Side-chain swaps in a minibinder against myomesin-3

The target was an Ig-like C2-type domain of human myomesin-3.

Target sequence: PWFWIPLRSHAVWEHTTVLLTCTVQASPPPQVTWYKNDTRIDPRLFRAGKYRITNNYGLLSLEIRRCAIEDSATYTVRVKNAHGQASSFAKVL

Starting binder sequence: GRRSRRSLEEVVRRFGKKYPLLYGIGITLALYYEEGREEAEEVFRRVLERLRKDPKRRKEARALERMHREFMRILEEERQ

Predicted complex (target, then binder):
């Protein structure tokens, strides 16, 4: 797998929504995992509406809602399949 | 400026219907243009060059050029 377009860092205001987006090429479709400061993001937070993930035809995004100071971190996406793995990271400030 | 993101996304959706690869590329590019035009142009050129090198994706390369022209038109209309 590899990235057509990697993640981009953002400076954001409190109480806003930030969208971390990248475009990946992988065949077969990869396993996609998101991390906050090297800790895998808890799937329960997706159901609580804090984070929203999309994966559409290689478009991978992580939406972080209601940004607060606690959301200032380095976020990483890792893509993996039988042929290899790749990662991209960006800071949210 | 929020009008530009919505307009760019509409363009991307149209091209992505015919060329699914352009949906992901287009959405990500649209976000880059909103935050930093110079960096977004660099990314666009890299992606276009990669598509042009692949004979199987020349139609996508030409479509990406058309989509980029629509991006530029929209972004110019939003300058005051």
């Amino acid at each position: 797998p590899w990235f057509w377009i990697p993640l981009r860092s953002h400076a954001v205001w409190e109480h806003t929504t930030v969208l971390l987006t990248c475009t990946v090429q992988a065949s077969p479709p990869p396993q996609v995992t998101w991390y906050k400061n090297d800790t895998r993001i808890d799937p329960r937070l997706f159901r609580a509406g804090k984070y929203r993930i999309t994966n559409n035809y290689g478009l991978l995004s992580l939406e972080i809602r209601r940004c607060a100071i606690e959301d200032s971190a380095t976020y990483t996406v890792r893509v993996k399949n039988a042929h290899g793995q790749a990662s991209s990271f960006a800071k949210v400030l | 400026g929020r009008r530009s993101r919505r307009s760019l996304e509409e363009v991307v959706r149209r091209f992505g219907k015919k060329y699914p690869l352009l949906y992901g590329i287009g959405i990500t590019l649209a976000l880059y243009y909103e935050e930093g035009r110079e960096e977004a142009e660099e990314v666009f050129r890299r992606v276009l060059e990669r598509l042009r090198k692949d004979p199987k994706r020349r139609k996508e390369a030409r479509a990406l050029e058309r989509m980029h022209r629509e991006f530029m038109r929209i972004l110019e209309e939003e300058r005051q």

All structures and binding outcomes here were computed, and none was checked by experiment.

1. The first candidate carried Glu35Gln, in binder helix 2. Glu35 had packed against target Arg8, formed a salt bridge with it and hydrogen-bonded to target His10. Note: the swap was expected to leave the complex about as strong as before. Gln35 packed against Arg8 and hydrogen-bonded to it, suggesting that a neutral polar group could stand in for the charge. The starting design remained the baseline.

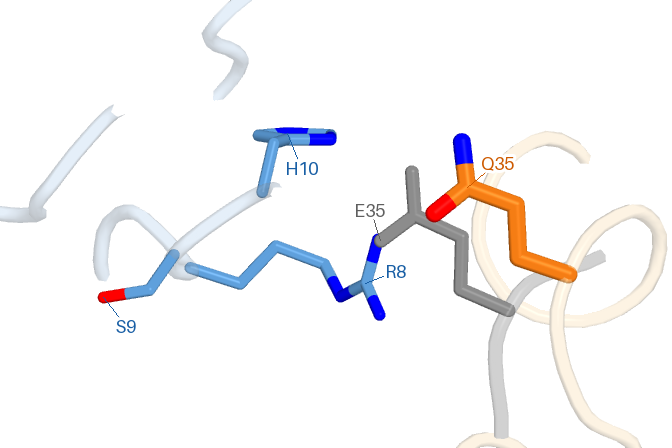
Glu35Gln near target Arg8, Ser9 and His10, with the old side chain gray, the new one orange and target residues blue. Only one of the repeated predictions is pictured each time, with dashes for its possible hydrogen bonds; only those that persist from model to model count as bonds in the text.

2. Glu35Lys was paired with Arg50Pro, in helix 3. Glu35 had engaged target Arg8 and His10, while Arg50 had rested against target Trp2 and Trp4. As a variant of the baseline, this candidate was a weaker predicted binder. It had no reliable docked position. Lysine may have repelled Arg8, and proline may have disturbed the helix, but their effects could not be separated. Neither was kept.

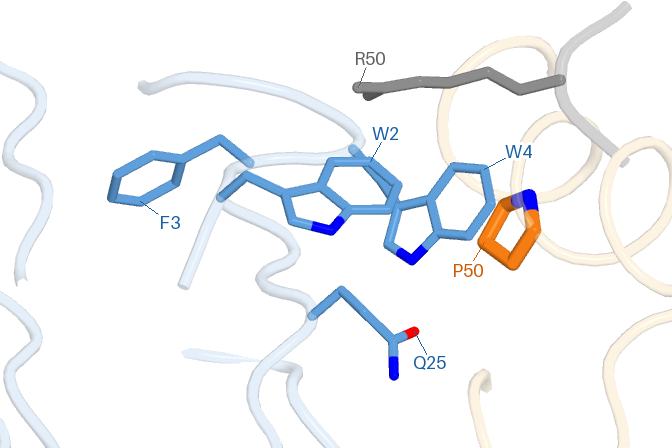
Arg50Pro laid onto the earlier design's pose, with target Trp2, Phe3, Trp4 and Gln25.

3. Arg50Tyr replaced only the arginine lying against target Trp2 and Trp4. The mutation compromised predicted affinity. The binder could not be placed with confidence, leaving no contacts to explain why a ring fared poorly beside the tryptophans. Arg50 stayed.

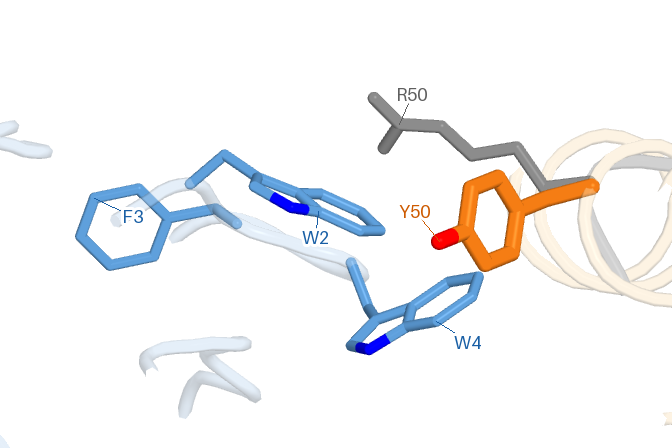
Arg50Tyr laid onto the earlier design's pose, with target Trp2, Phe3 and Trp4.

4. This candidate combined Gly24Pro in helix 2 with Val43Ser in helix 3. The Gly24 backbone had hydrogen-bonded to target Thr23, and Val43 had packed against target Ile5. Note on the pair: predicted binding went up. Pro24 kept the hydrogen bond and packed against target Thr23, Tyr57 and Leu59, while Ser43 only grazed Ile5. Binder Thr28 reached target Cys22, binder Leu31 reached target Leu19, and binder Tyr32 bonded to the target Thr21 backbone, though binder Tyr23 left Leu59. The proline ring plausibly filled space that glycine had left empty, but neither swap was tested alone. Both entered the baseline.

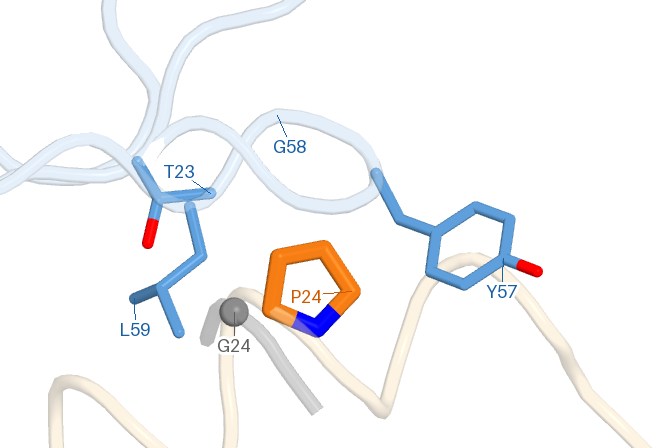
Gly24Pro with target Thr23, Tyr57, Gly58 and Leu59.

5. Thr28Leu changed a helix 2 residue that had packed against target Ile5, Thr21 and Cys22 and hydrogen-bonded to Thr23. Note re Thr28Leu: it weakened predicted affinity. Leu28 touched all of those residues but lacked the hydrogen bond. Binder Pro24 lost its bond and packing with target Thr23, and binder Leu31 lost target Leu19. The larger side chain probably pushed the helix off its seat on the strands. The baseline stood.

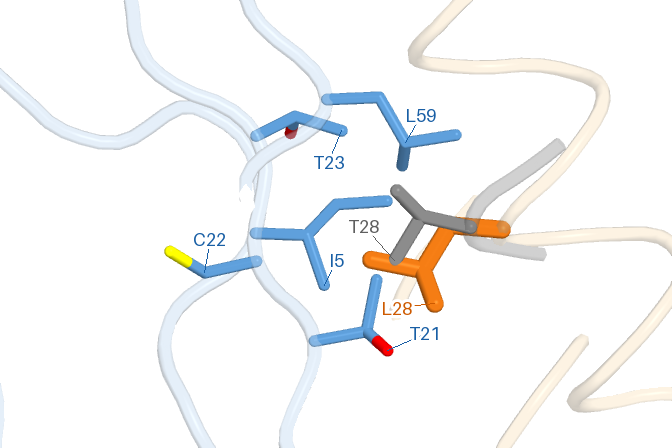
Thr28Leu with target Ile5, Thr21, Cys22, Thr23 and Leu59.

6. Tyr23His altered a helix 2 residue that by then only brushed target Asn56. Note: the swap was expected to leave the strength of the complex essentially unchanged. His23 had no lasting target contact, although backbone hydrogen bonds appeared from binder Glu35 to target Arg8 and from binder Arg50 to target Phe3. Position 23 seemed peripheral, and the swap was not carried forward.

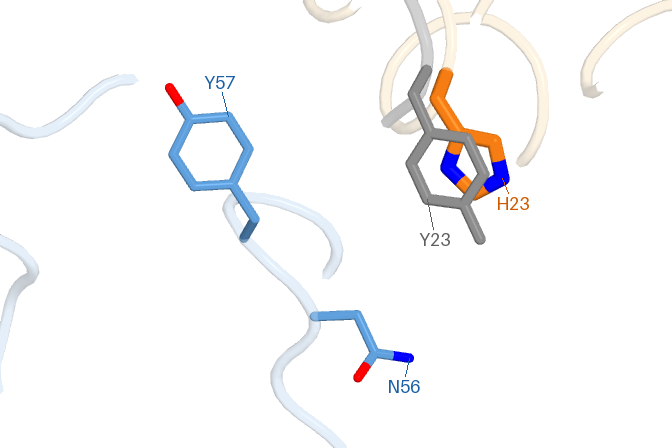
Tyr23His with target Asn56 and Tyr57.

7. Ile25Glu put an acid where helix 2 had packed against target Trp4. As a variant of the baseline, it was a far weaker predicted binder. No dependable pose emerged. The likely cost was losing nonpolar cover for the tryptophan while forcing a charge into a sheltered spot. Ile25 was retained.

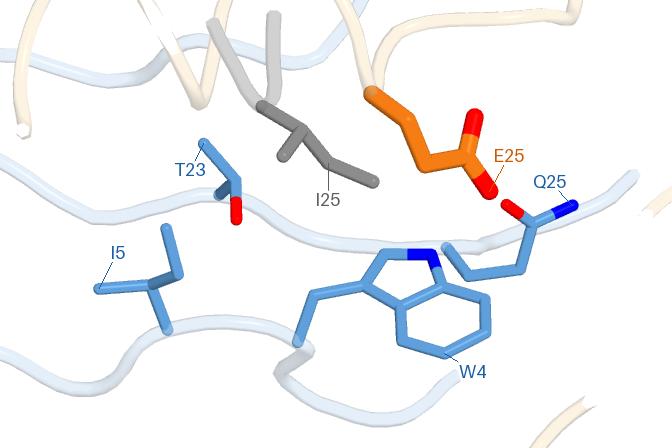
Ile25Glu with target Trp4, Ile5, Thr23 and Gln25.

8. Ile25Tyr and Leu31Trp came together, both in helix 2. Ile25 had touched target Trp4, and Leu31 had touched target Leu19 and Thr21. The double mutation severely compromised predicted affinity. The binder's placement became uncertain. Either large ring could have crowded the helix against the target, so neither could be singled out. Both were dropped.

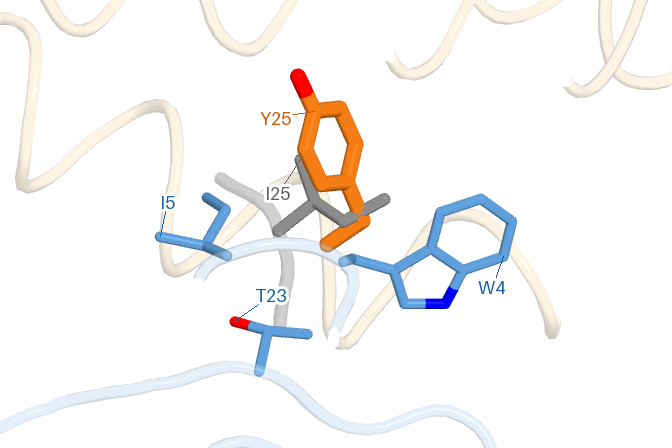
Ile25Tyr with target Trp4, Ile5 and Thr23.

9. Val47Glu replaced a helix 3 valine that had sat against target Trp4 and Ile5. Note on Val47Glu: predicted binding went down sharply. Again there was no trustworthy pose. As at position 25, a carboxylate was probably a poor match for this hydrophobic patch, which would strip away its water without offering a countercharge. The baseline was unchanged.

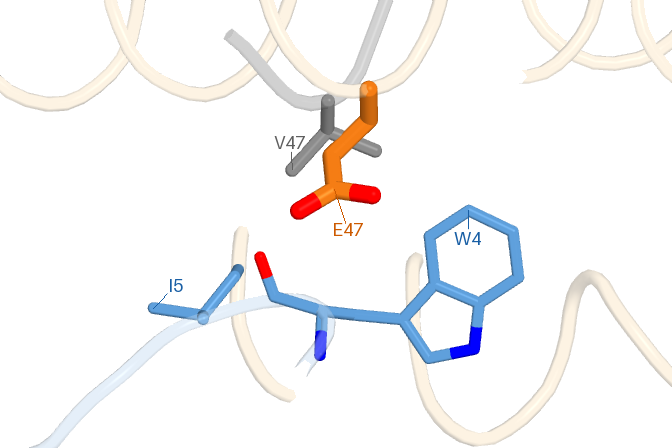
Val47Glu with target Trp4 and Ile5.

10. Arg50Tyr was tried again, now on the baseline containing Pro24 and Ser43, where Arg50 still lay against target Trp2 and Trp4. Note re Arg50Tyr: it left predicted affinity about as it was. Tyr50 packed against both tryptophans, so a ring could apparently do the job of arginine's long side chain. The contrast with candidate 3 suggested that a better-seated binder tolerated more here. Arg50 was kept.

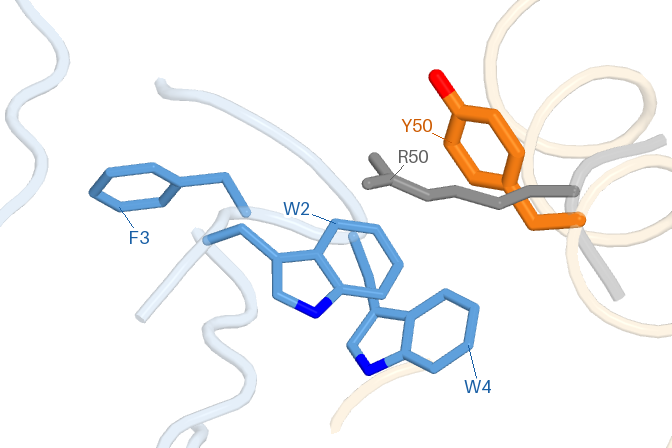
Arg50Tyr with target Trp2, Phe3 and Trp4.

11. Thr28Ile kept threonine's branching but removed the hydroxyl from the residue that had contacted target Ile5, Thr21, Cys22 and Thr23. Note: the swap was expected to weaken the complex. Ile28 packed against these and target Leu59, without the Thr23 hydrogen bond, and binder Arg50 bonded to the target Phe3 backbone. However, binder Leu31 lost target Leu19 and Thr21, and binder Tyr32 lost its bond to the Thr21 backbone. As with leucine, extra bulk seemed to displace neighbors. The swap was discarded.

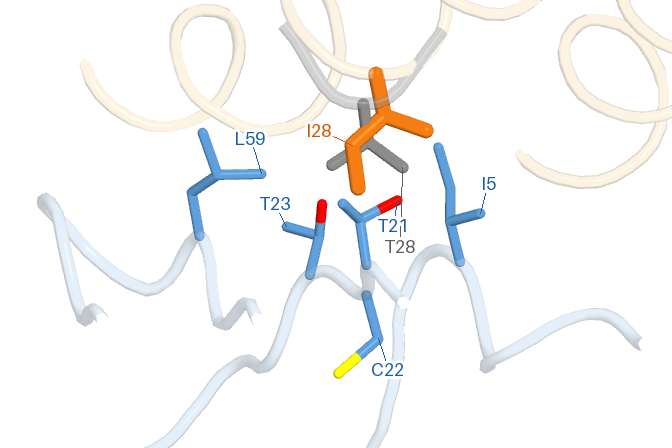
Thr28Ile with target Ile5, Thr21, Cys22, Thr23 and Leu59.

12. Thr28Pro changed the same threonine, with its packing on target Ile5, Thr21 and Cys22 and its bond to Thr23. As a variant of the baseline, it was predicted to be a roughly equal binder. Pro28 touched only target Ile5 and Leu59. Binder Leu31 lost target Leu19 and Thr21, and binder Tyr32 lost Ile5. Since proline also lacked the hydroxyl and shed neighboring contacts, those losses could not fully explain the leucine and isoleucine results. Compact size seemed the better guide. Thr28 stayed.

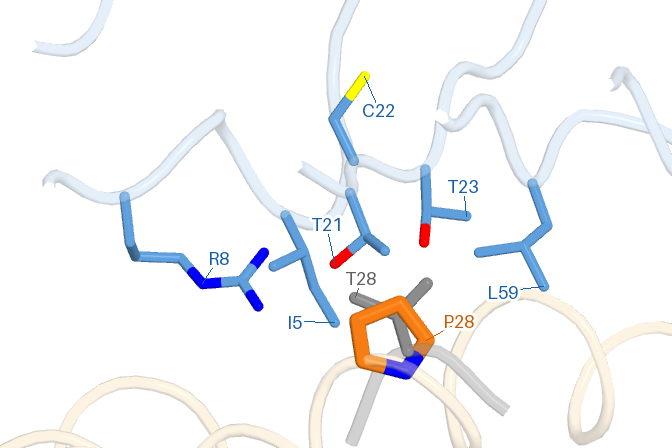
Thr28Pro with target Ile5, Arg8, Thr21, Cys22, Thr23 and Leu59.

13. Leu31His replaced the helix 2 leucine resting on target Leu19 and Thr21. The mutation boosted predicted affinity. His31 preserved that packing and added a hydrogen bond to Thr21. Binder Pro24 also reached target Gly58, while binder Thr28 and Arg50 bonded to the backbones of target Cys22 and Phe3, respectively. Histidine likely suited this mixed surface by offering both a flat face and a polar nitrogen. This candidate became the baseline.

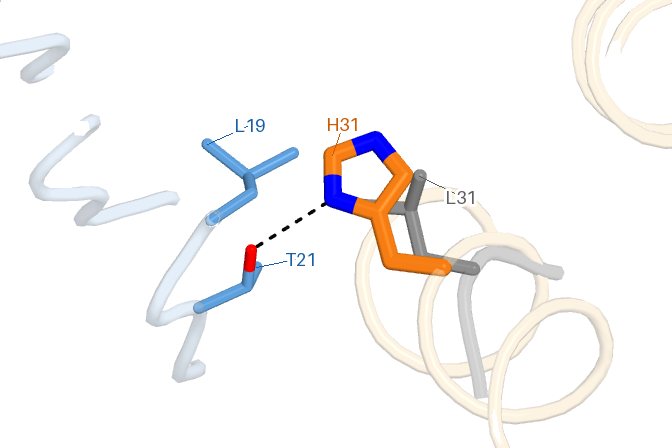
Leu31His with target Leu19 and Thr21.

14. Leu21Ile in helix 2 accompanied Glu39Gly in helix 3. Leu21 had packed against target Trp4, and Glu39 had formed a salt bridge with target Arg8. Note on the pair: predicted binding stayed about level. Ile21 maintained the Trp4 contact, whereas Gly39 hardly reached Arg8. The salt bridge appeared dispensable, perhaps because it was exposed to water, although compensation between the swaps could not be excluded. Neither was adopted.

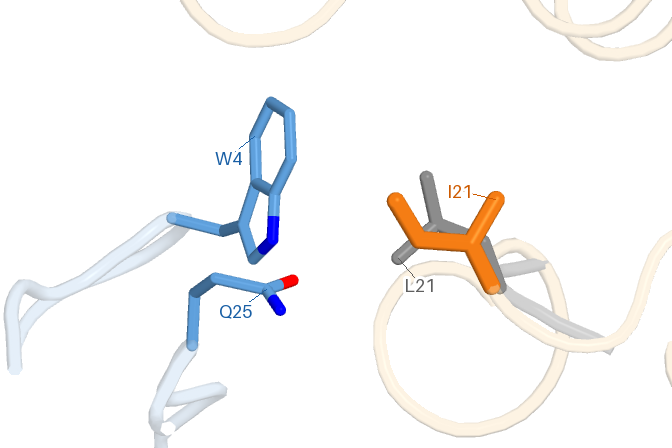
Leu21Ile with target Trp4 and Gln25.

15. Ile25Ala and Glu35Asp shortened two helix 2 side chains. Ile25 had packed against target Trp4, and Glu35, in this baseline, against target His10. Note re the pair: it weakened predicted affinity. Ala25 left Trp4 and only skimmed target Ile5 and Thr23. Asp35 formed a salt bridge with target Arg8, and binder Arg50 lost its bond to the target Phe3 backbone. Uncovering Trp4 may have outweighed the new charge pair, though the swaps were not separated. The baseline held.

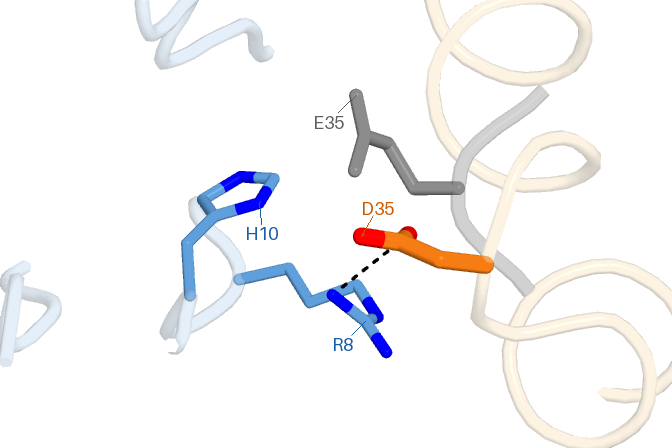
Glu35Asp with target Arg8 and His10.

16. Tyr32Thr removed a helix 2 ring that had packed against target Ile5 and Arg8 and hydrogen-bonded to the backbones of target Pro6, Arg8 and Thr21. Note: the swap was expected to strengthen the complex greatly. Thr32 merely packed against Arg8. Binder Thr28 lost target Thr21 and its bond to the Cys22 backbone, and binder His31 lost target Leu19. The contacts did not explain the gain, though the tyrosine may have been a strained fit. Thr32 joined the baseline.

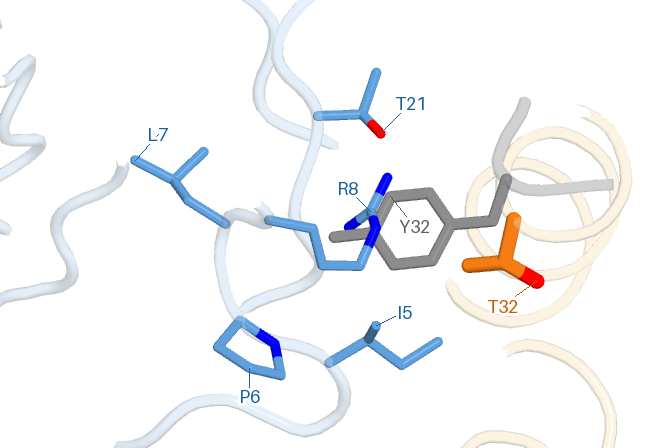
Tyr32Thr with target Ile5, Pro6, Leu7, Arg8 and Thr21.

17. Pro24Leu was combined with Ile25Thr in helix 2. Pro24 had packed against target Thr23, Tyr57 and Leu59, with a backbone hydrogen bond to Thr23, and Ile25 had packed against target Trp4. As a variant of the baseline, this candidate was a much weaker predicted binder. Leu24 kept the bond but packed only against Tyr57, while Thr25 still touched Trp4. Binder Arg46 reached target Pro6, and binder Glu35 lost its hydrogen bond to target His10. A poorer fit at 24, added polarity at 25, or both could have been responsible. Neither swap was kept.

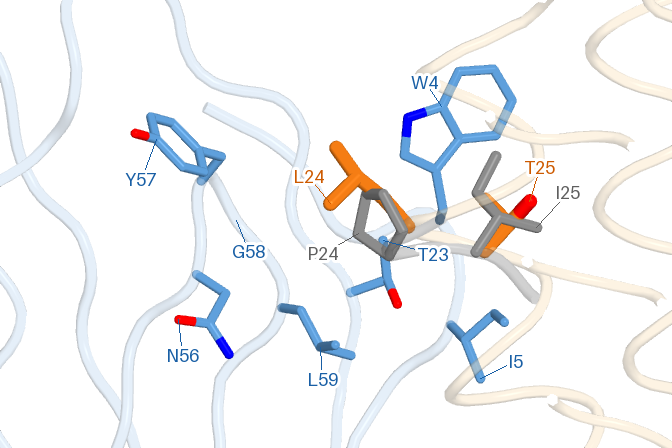
Pro24Leu and Ile25Thr with target Trp4, Ile5, Thr23, Asn56, Tyr57, Gly58 and Leu59.

18. Leu29Ile substituted an isomer for the helix 2 leucine packed against target Ile5. The mutation badly compromised predicted affinity. Ile29 still touched Ile5, but binder Thr32 lost target Arg8. That small change hardly accounted for so large a drop; branching next to the backbone may have disturbed the helix or its packing. Leu29 remained.

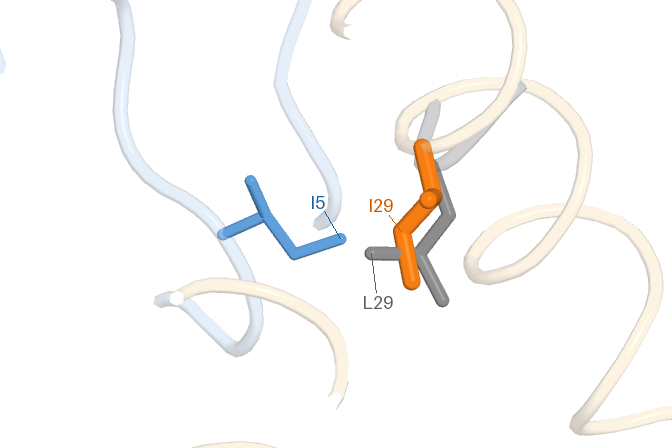
Leu29Ile with target Ile5.

The best design overall was candidate 16, carrying Gly24Pro, Leu31His, Tyr32Thr and Val43Ser. Its interface was modelled with confidence, and it was predicted to bind far better than the starting design.

Final binder sequence: GRRSRRSLEEVVRRFGKKYPLLYPIGITLAHTYEEGREEAEESFRRVLERLRKDPKRRKEARALERMHREFMRILEEERQ

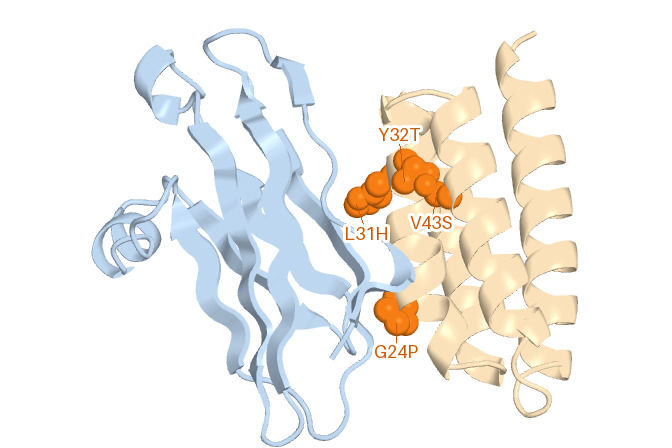
The whole final complex, with the target pale blue, the binder pale orange and the side chains that differ from the start as orange spheres.

For this target, the predictions favored hydrophobic cover of its Trp4 and Ile5 by binder Leu21, Ile25, Leu29, Val47 and Leu51. Glutamate at 25 or 47 was strongly disfavored, as was isoleucine at 29, and every candidate that replaced Ile25 fared worse. Binder Arg50 extended the cover to target Trp2 and bonded to the Phe3 backbone; tyrosine matched it in only one of two backgrounds.

Around target Thr23 and Leu59, where binder Ile27 also packed, the predictions favored compact residues: proline at 24, which arrived together with Ser43, and threonine at 28, where proline was tolerated but leucine and isoleucine were not. Histidine was preferred to leucine at 31, although it had no steady target contact in the final model, and threonine was strongly preferred to tyrosine at 32. Near target Arg8 and His10, glutamate or glutamine served at binder position 35, while the charge at 39 appeared optional. Overall, the predictions favored a close fit without buried charge or excess bulk, even when that meant fewer contacts.